# Antibody edits against an Enterococcus Ig domain

The target was a bacterial Ig domain-containing protein from Enterococcus.

Target sequence: MKYKRNIKMKEYTLGKDTHVSGELLGDIKTIRLEVDGELKRGSTLEFTDKTAFNYYAIDKIKNKHSKVYMVAFDDNDQYVLKRRVKIK

Starting Fv, numbered sequentially along the heavy (H:) and light (L:) chains: VH: EVQLVESGGGLVQPGGSLRLSCVASGLTFDDYAMSWVRQAPGKGLEWVSAIMEDGDDTYYSDSVKGRFTISRDSSMNTLYLQMDSLRVEDTAVYFCARGGVVYSKDQNRIWYYVAYWGQGTLVTVSS VL: QSVVTQPPSVSAAPGQKVTISCSGGSFNIDIYDISWYQQLPGTAPKLLIYDNNKRPSGIPDRFSGSKSGTSATLDITGLQTGDEADYYCGTGMNSGTIGVFGGGTKLTVL

Backbone model:
Amino acid sequence: MKYKRNIKMKEYTLGKDTHVSGELLGDIKTIRLEVDGELKRGSTLEFTDKTAFNYYAIDKIKNKHSKVYMVAFDDNDQYVLKRRVKIK
Amino acid sequence: EVQLVESGGGLVQPGGSLRLSCVASGLTFDDYAMSWVRQAPGKGLEWVSAIMEDGDDTYYSDSVKGRFTISRDSSMNTLYLQMDSLRVEDTAVYFCARGGVVYSKDQNRIWYYVAYWGQGTLVTVSS
Amino acid sequence: QSVVTQPPSVSAAPGQKVTISCSGGSFNIDIYDISWYQQLPGTAPKLLIYDNNKRPSGIPDRFSGSKSGTSATLDITGLQTGDEADYYCGTGMNSGTIGVFGGGTKLTVL
């Protein structure tokens, strides 16, 4: 692994953006969106070291006051970390 | 090995202010949600406030909303609780708490619990 | 008064077993993750059980937790005088909820 595990994301503009976009760093296997404490169902994406992602989110992010995170999981389907999606 | 050391407690009059600090060691501070839990004399435990790993996401019990502000400083490995407009009912030992994480697949939820507790600092609100 | 109910006290002799319940009325405890905490007299609480039934390192297996239906339980077997303490259940917190502690149970070892 060349990078410490992390998620770097662009801001998500409600009413403009359809996807949360960014980069995964390190050995992250899958990501899922969490909205107000609930992990959303969606495609599980498999990634390898420093991978760009484009997560379709318009049907899941409904207002700018929601607490939204991108959540990362490892090969054993264990929680690794999460990062706040900044919503404008 | 994980150590949480609270300070800043004391005697204060109703309507006054106080700032609690909790210095954390033996952990990667930024990896964990942090919280304050209080216990009034002879009473049970009550969640007061929590702050997520990134520092922008904060939670408050209804009893303290609008009066207390939780914050964290990664450069100092320190959790804070600013307490304003204090009331007699806020008299308690205040514990610093480091969150632990559980992933519940069946519920599609990430849960936080209290993995480590500090020893507490006493806040007394009295005339 | 907590929305999560525990008996105020329980007692038993050394070597015996006690069970401490944790239940919610209208608060549906079944959908929440449950932890248990021990508070010895004059000390801070300590994590005893997390994720309903898991023990952190250093907690002996005579402490066990379970969750079934609308209640959770803490079982303590082989009671020792050093187990005399207050015991709290607590619900987990997340972005949607801050969490709630039960009212606490005082264990007396006779």

All structures and changes in binding described here were computed, and none was checked by experiment.

## H:R109M

The first mutant, H:R109M, was predicted to weaken binding severely. In the starting design, H:Arg109 of CDR-H3 lay against the target's Gly37 and Glu38 (target residues carry no prefix). Methionine keeps much of the length but none of the charge, which may have mattered beside this acidic loop. The mutant could not be placed reliably on the target, and the starting design remained the running best.

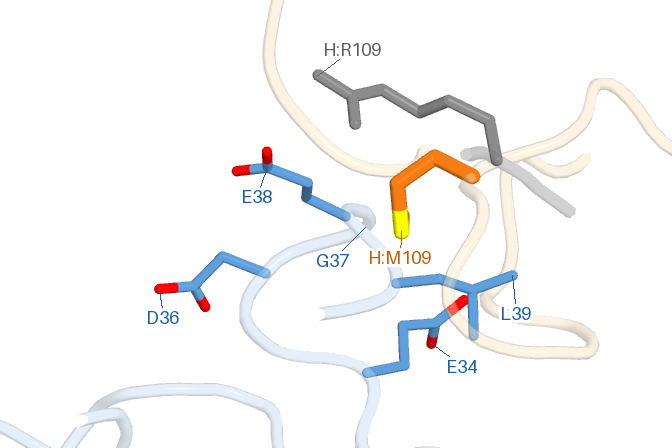
H:R109M overlaid on the earlier pose near Gly37 and Glu38, with the old side chain gray, the new one orange and target residues blue. In every panel, a dashed line is a polar contact in that particular model; some don't hold up in repeat predictions, and the text doesn't count them.

## H:D56S + L:S95T

H:D56S + L:S95T was expected to hurt badly and was dropped. H:Asp56 in CDR-H2 had only grazed Lys86, while L:Ser95 in CDR-L3 skimmed a patch including Asp36, Gly37 and Lys67. One edit removed a charge and the other added a methyl group. No dependable pose emerged, and such faint starting contacts did not explain so large a loss.

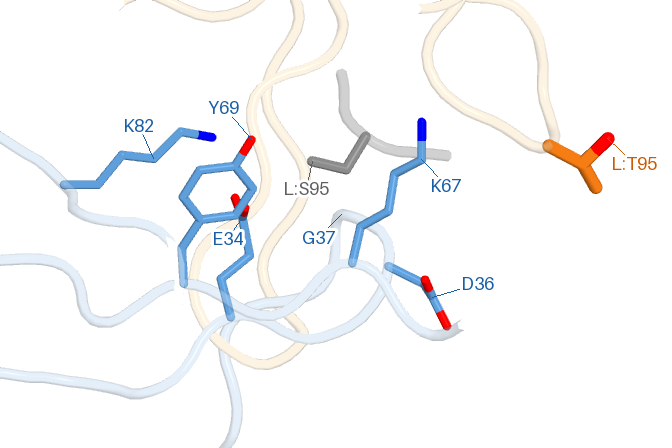
L:S95T overlaid on the earlier pose near Asp36, Gly37 and Lys67.

## H:N108S + L:S95T

Combining H:N108S with L:S95T was predicted to be highly damaging, so neither was kept. H:Asn108 in CDR-H3 had rested on Leu39 and made a main-chain hydrogen bond with it. Serine is shorter but can make the same bond, and the light-chain position was only loosely engaged. With the mutant's placement uncertain, the cause stayed unclear.

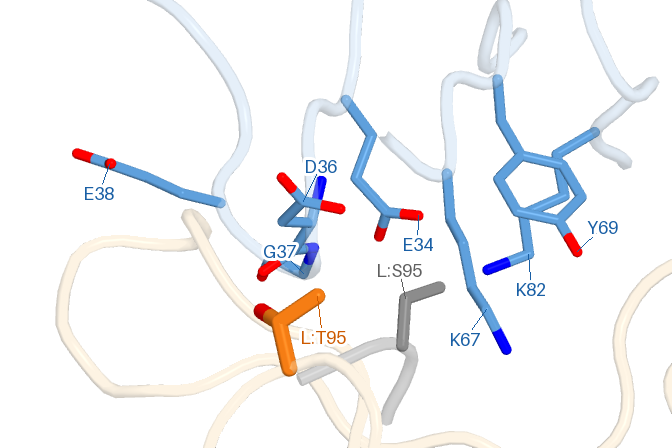
L:S95T superimposed on the earlier pose beside Asp36, Gly37, Glu38 and Lys67.

## H:I110K

The prediction for H:I110K was much weaker binding, and the running best stood. H:Ile110 in CDR-H3 had nestled against Leu39 and Tyr79. The lysine mutant found no convincing pose, probably because a charged group pays to shed its water and recovers little on a hydrophobic surface.

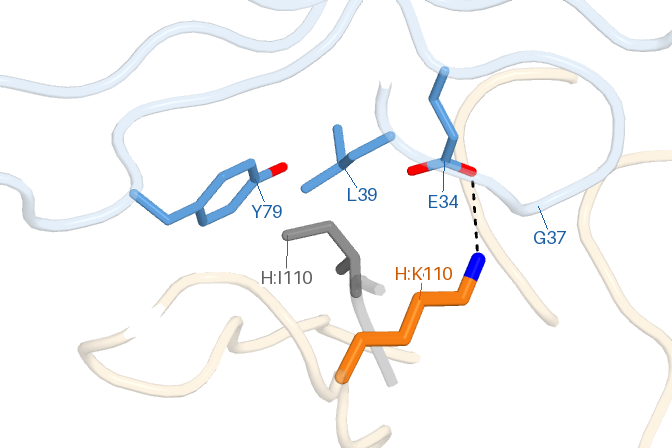
H:I110K with the target's Glu34, Gly37, Leu39 and Tyr79.

## H:Y59Q + H:Y103L

H:Y59Q + H:Y103L was expected to hurt a great deal and was set aside. H:Tyr59 in CDR-H2 had leaned on Lys67, and H:Tyr103 in CDR-H3 had covered Leu39 and Phe73 while hydrogen bonding to Arg32. Two aromatic rings went at once, and the model could not settle on a complex. Lost packing was a plausible cause, though it could not be pinned on either position.

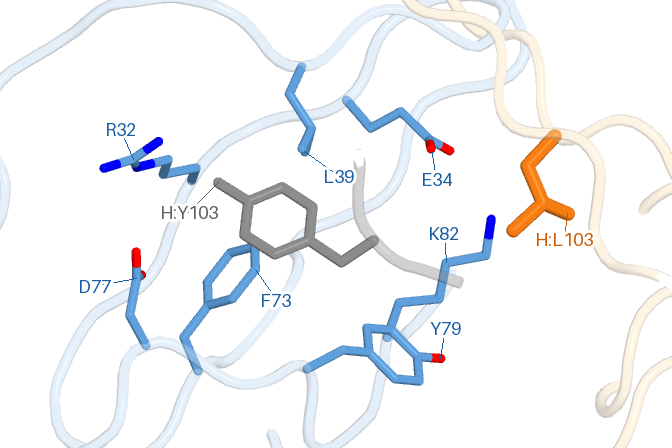
H:Y103L overlaid on the earlier pose among Arg32, Leu39 and Phe73.

## H:I110L + L:S95T

H:I110L + L:S95T was predicted to strengthen binding and became the running best. H:Leu110 kept isoleucine's contacts with Leu39 and Tyr79 and also reached Val71, suggesting that branching farther from the backbone suited this patch. L:Thr95 sat against Asp36, Gly37 and Lys67, which serine had only brushed.

The rest of the interface shifted too. H:Thr28 hydrogen bonded to Lys4, H:Asp31 paired with Arg83, and H:Asp54 met Arg84. Meanwhile H:Tyr59 eased off Lys67, H:Lys105 lost its salt bridge to Asp77, and H:Asn108 lost its main-chain bond to Leu39. This mutant alone could not divide the credit between the edits.

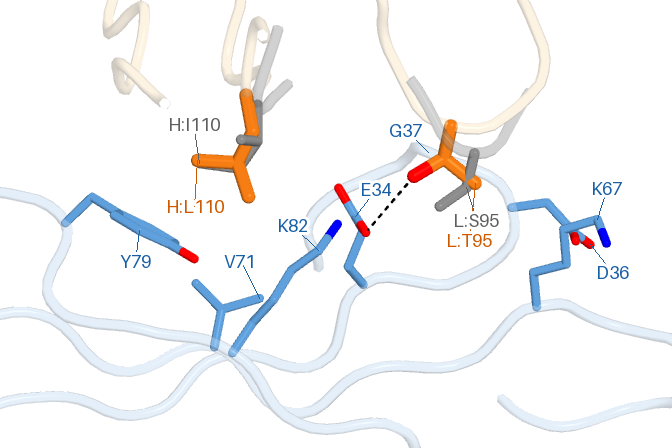
L:S95T and H:I110L with Asp36, Gly37, Lys67, Val71 and Tyr79.

## H:T28E + H:D56T

The pair H:T28E + H:D56T was predicted to be tolerated, with no real gain, and was not carried forward. In CDR-H1, H:Glu28 replaced threonine's hydrogen bond to Lys4 with packing and a salt bridge. H:Thr56 settled against Arg84, and both H:Tyr112 and L:Thr95 picked up Lys82. However, H:Asp54 stopped packing against Arg84 and H:Asp57 lost its salt bridge to Lys67, so the gains and losses may have cancelled.

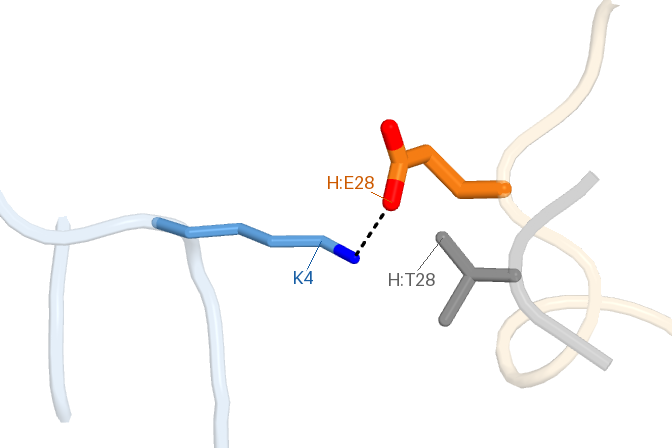
H:T28E beside the target's Lys4.

## H:D31N + H:G99L

H:D31N + H:G99L was expected to help, and it took over as the running best. In CDR-H1, H:Asn31 traded aspartate's salt bridge to Arg83 for a hydrogen bond and added packing on Leu81. A neutral amide may sit more comfortably than a carboxylate beside a leucine. H:Thr28 lost its bond to Lys4.

Neither glycine nor leucine at H:99 made lasting contact with the target. Any contribution from that edit was presumably indirect, perhaps through steadying the base of CDR-H3, and the two edits were never separated.

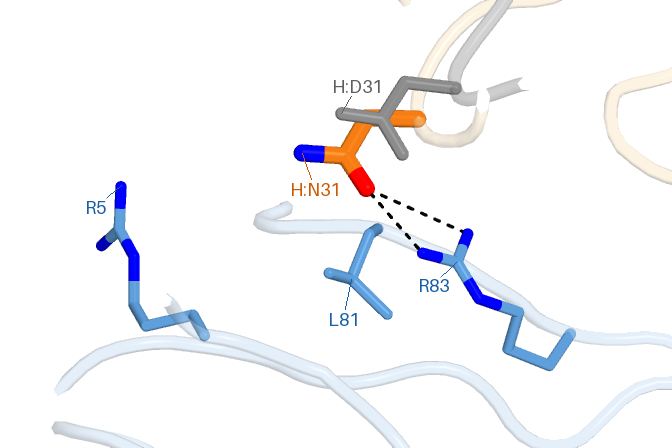
H:D31N with Arg5, Leu81 and Arg83.

## H:N108S

On its own, H:N108S was predicted to leave binding about the same, and asparagine was retained. In the running best, H:Asn108 hydrogen bonded to Arg32 and the backbone of Leu39. Serine held Leu39 through a main-chain bond, while the backbone of H:Gln107 took over Arg32. H:Met52 and H:Asp54 gained contacts with Tyr69, and L:Thr95 lost Asp36 and Lys67. In this setting, the backbone apparently could cover for the shorter side chain.

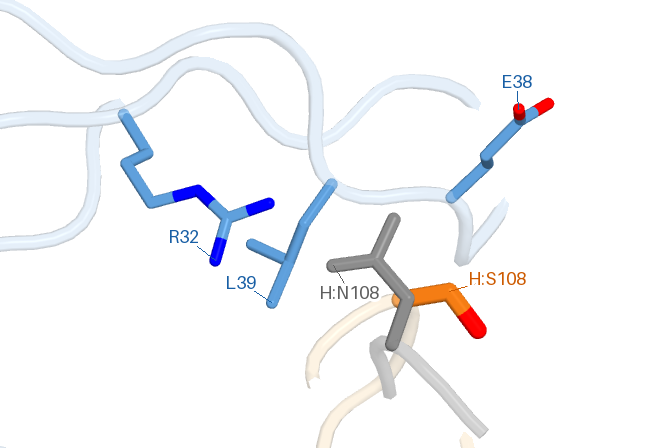
H:N108S near Arg32, Glu38 and Leu39.

## H:D57N + H:Y59D

Binding was predicted to weaken with H:D57N + H:Y59D, and both edits were discarded. H:Asp57 in CDR-H2 had packed against Lys67, hydrogen bonded to Tyr69 and formed a salt bridge with Arg84. Asparagine merely grazed the first two. H:Asp59 made no stable contact where tyrosine had lightly touched Lys67, so moving the charge two positions along did not restore the network. H:Asp54 picked up Tyr69, evidently not enough. The lost contacts pointed toward H:57, although that edit was not isolated.

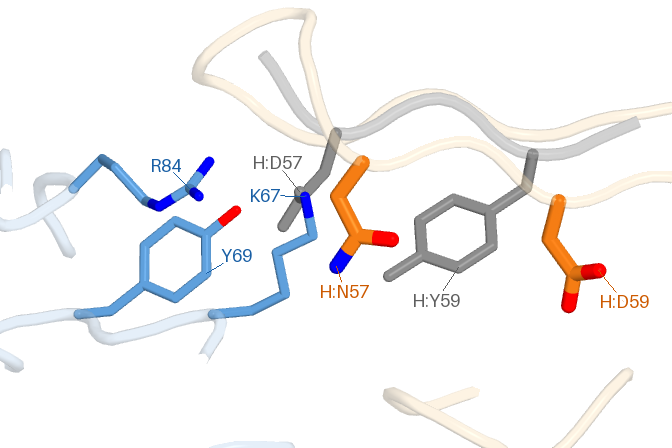
H:D57N and H:Y59D with Lys67, Tyr69 and Arg84.

## L:T95S

The reversion L:T95S was expected neither to help nor to hurt appreciably, and threonine stayed. Without the methyl group, packing against Asp36, Gly37 and Lys67 faded to a light touch. Those contacts therefore seemed to be worth little, which suggested that H:I110L had supplied most of the earlier pair's benefit.

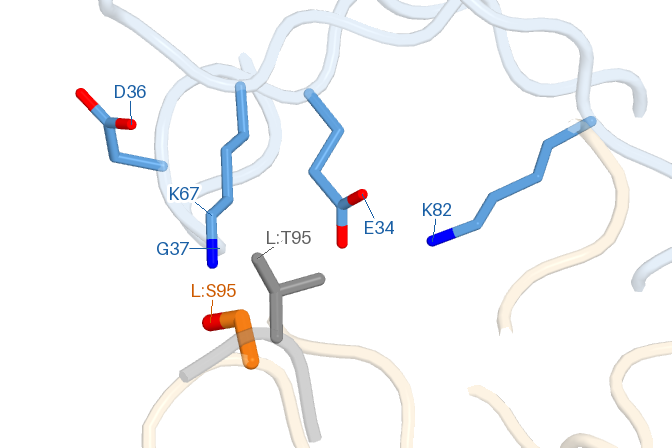
L:T95S beside Asp36, Gly37 and Lys67.

## H:E53D + H:L110D

H:E53D + H:L110D was predicted to be severely damaging and went no further. H:Glu53 in CDR-H2 had hydrogen bonded to Tyr79 and lain against Lys82, contacts that a shorter aspartate might not reach. The second edit put a carboxylate where H:Leu110 had met Leu39, Val71 and Tyr79. No trustworthy pose resulted. As with lysine at H:110, charge on a hydrophobic patch was a likely culprit, though H:E53D may have contributed.

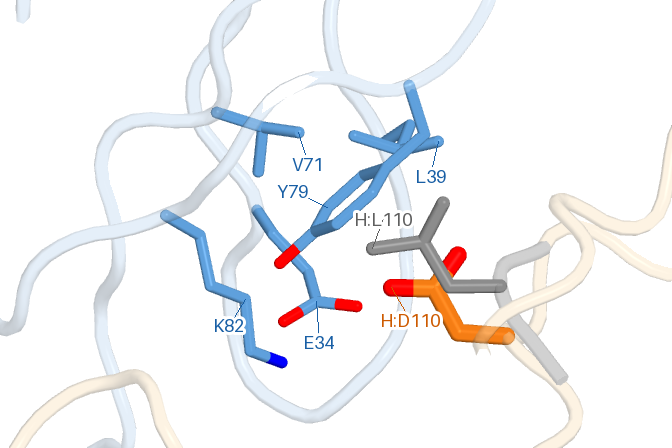
H:L110D overlaid on the earlier pose near Leu39, Val71 and Tyr79.

## H:Y103W

H:Y103W was predicted to be advantageous and became the running best. Tryptophan gave up tyrosine's hydrogen bond to Arg32 but packed against that residue, kept Leu39 and Phe73, and extended to Asp77. Nearby, H:Lys105 regained its packing and salt bridge with Asp77, and H:Asn108 recovered its main-chain bond to Leu39 while releasing Arg32. The broader ring probably covered this surface more fully and seated the loop better. As the only edit, it could take the credit.

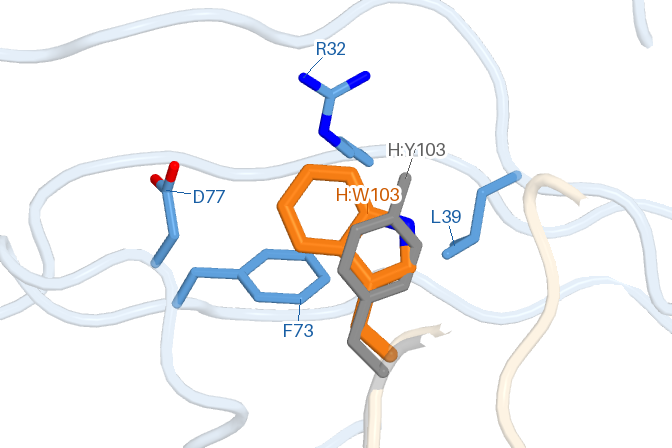
H:Y103W among Arg32, Leu39, Phe73 and Asp77.

## H:M52E + H:W103Y

H:M52E + H:W103Y was expected to hurt, leaving the running best unchanged. H:Met52 in CDR-H2 had hardly engaged Tyr69 and Lys82, whereas glutamate packed on the former and made a salt bridge with the latter. H:Tyr103 restored its hydrogen bond to Arg32, but both it and H:Lys105 lost Asp77. H:Asp54 also exchanged its salt bridge to Arg84 for a bond to that residue's backbone. Giving up tryptophan could account for the decline, and the new ion pair did not make up for it.

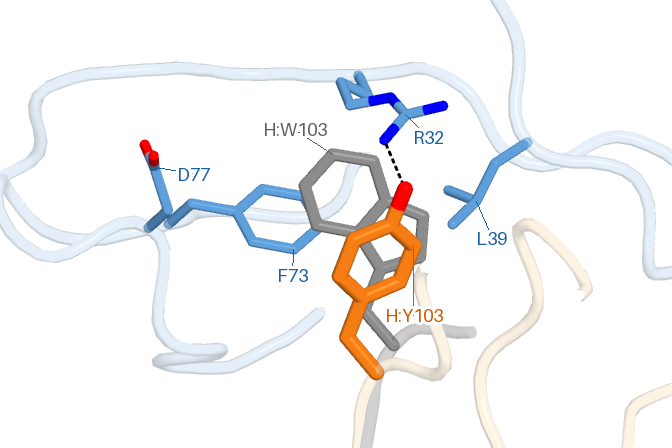
H:W103Y with Arg32, Leu39, Phe73 and Asp77.

## H:M52E + H:N108S

A large loss of binding was predicted for H:M52E + H:N108S, which was not adopted. H:Glu52 again engaged Tyr69 and Lys82, and H:Asp54 again lost its salt bridge to Arg84. H:Ser108 kept the main-chain bond to Leu39 but lacked asparagine's packing and additional hydrogen bond there. H:Lys105 also stopped packing on Asp77, and new contacts with Lys4 and Glu34 did not compensate.

Serine had been tolerated alone before tryptophan arrived, so either glutamate was costly or asparagine mattered more in this loop. Glutamate might have disturbed the already acidic CDR-H2, but it was never tried alone.

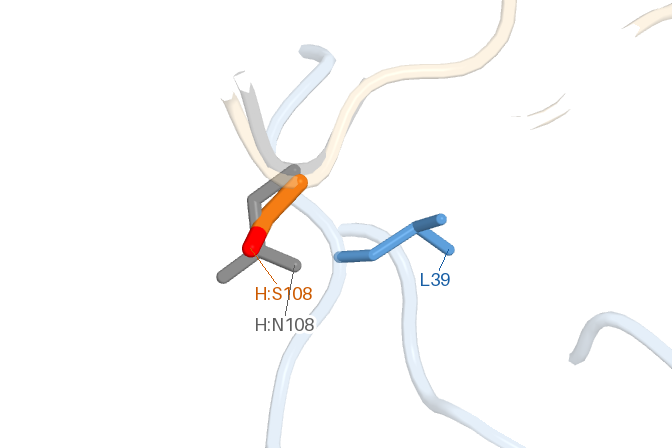
H:N108S beside the target's Leu39.

## The final design

The best design overall carried H:D31N + H:G99L + H:Y103W + H:I110L + L:S95T. It was predicted to bind much more strongly than the starting Fv, with a confidently modelled interface.

Final sequence: VH: EVQLVESGGGLVQPGGSLRLSCVASGLTFDNYAMSWVRQAPGKGLEWVSAIMEDGDDTYYSDSVKGRFTISRDSSMNTLYLQMDSLRVEDTAVYFCARLGVVWSKDQNRLWYYVAYWGQGTLVTVSS VL: QSVVTQPPSVSAAPGQKVTISCSGGSFNIDIYDISWYQQLPGTAPKLLIYDNNKRPSGIPDRFSGSKSGTSATLDITGLQTGDEADYYCGTGMNTGTIGVFGGGTKLTVL

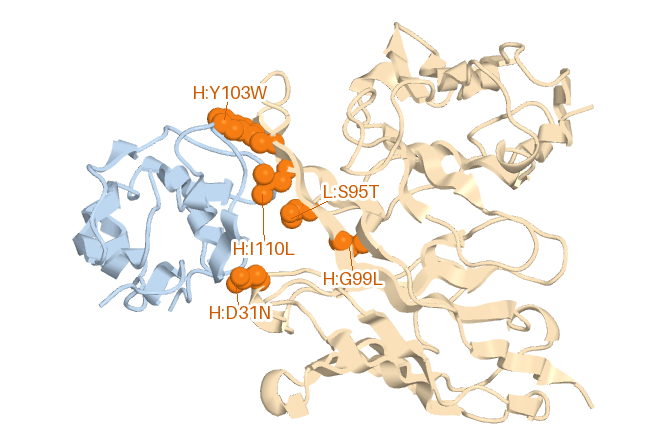
The whole final complex, with the target pale blue, the binder pale orange and side chains that differ from the start as orange spheres.

## What this target wants from a binder

The predictions favored a CDR-H3 that covered the hydrophobic surface of Leu39, Val71, Phe73 and Tyr79. That meant a large aromatic at H:103, best served by tryptophan, and an aliphatic residue at H:110, preferably leucine, with H:Val101 also resting on Tyr79. Around these, they favored arginine at H:109 beside the acidic loop, while H:Lys105 paired with Asp77 and asparagine was the safer choice at H:108 for holding Leu39.

Along the target's basic edge, the best models kept an acidic CDR-H2: H:Glu53 at Tyr79 and Lys82, H:Asp54 at Arg84, H:Asp56 at Lys86, and H:Asp57 at Lys67 and Tyr69. Neutral H:Asn31 fitted beside Leu81 and Arg83, though its benefit was seen only together with H:Leu99. Serine and threonine served about equally at L:95.

The predictions argued against a charge at H:110 and methionine at H:109. On the less direct evidence of paired edits, they also disfavored losing the ring at H:103, neutralizing H:Asp57 and adding an acid at H:52. No mutant whose edited residue formed a new salt bridge came out ahead, whereas every predicted improvement came with added packing.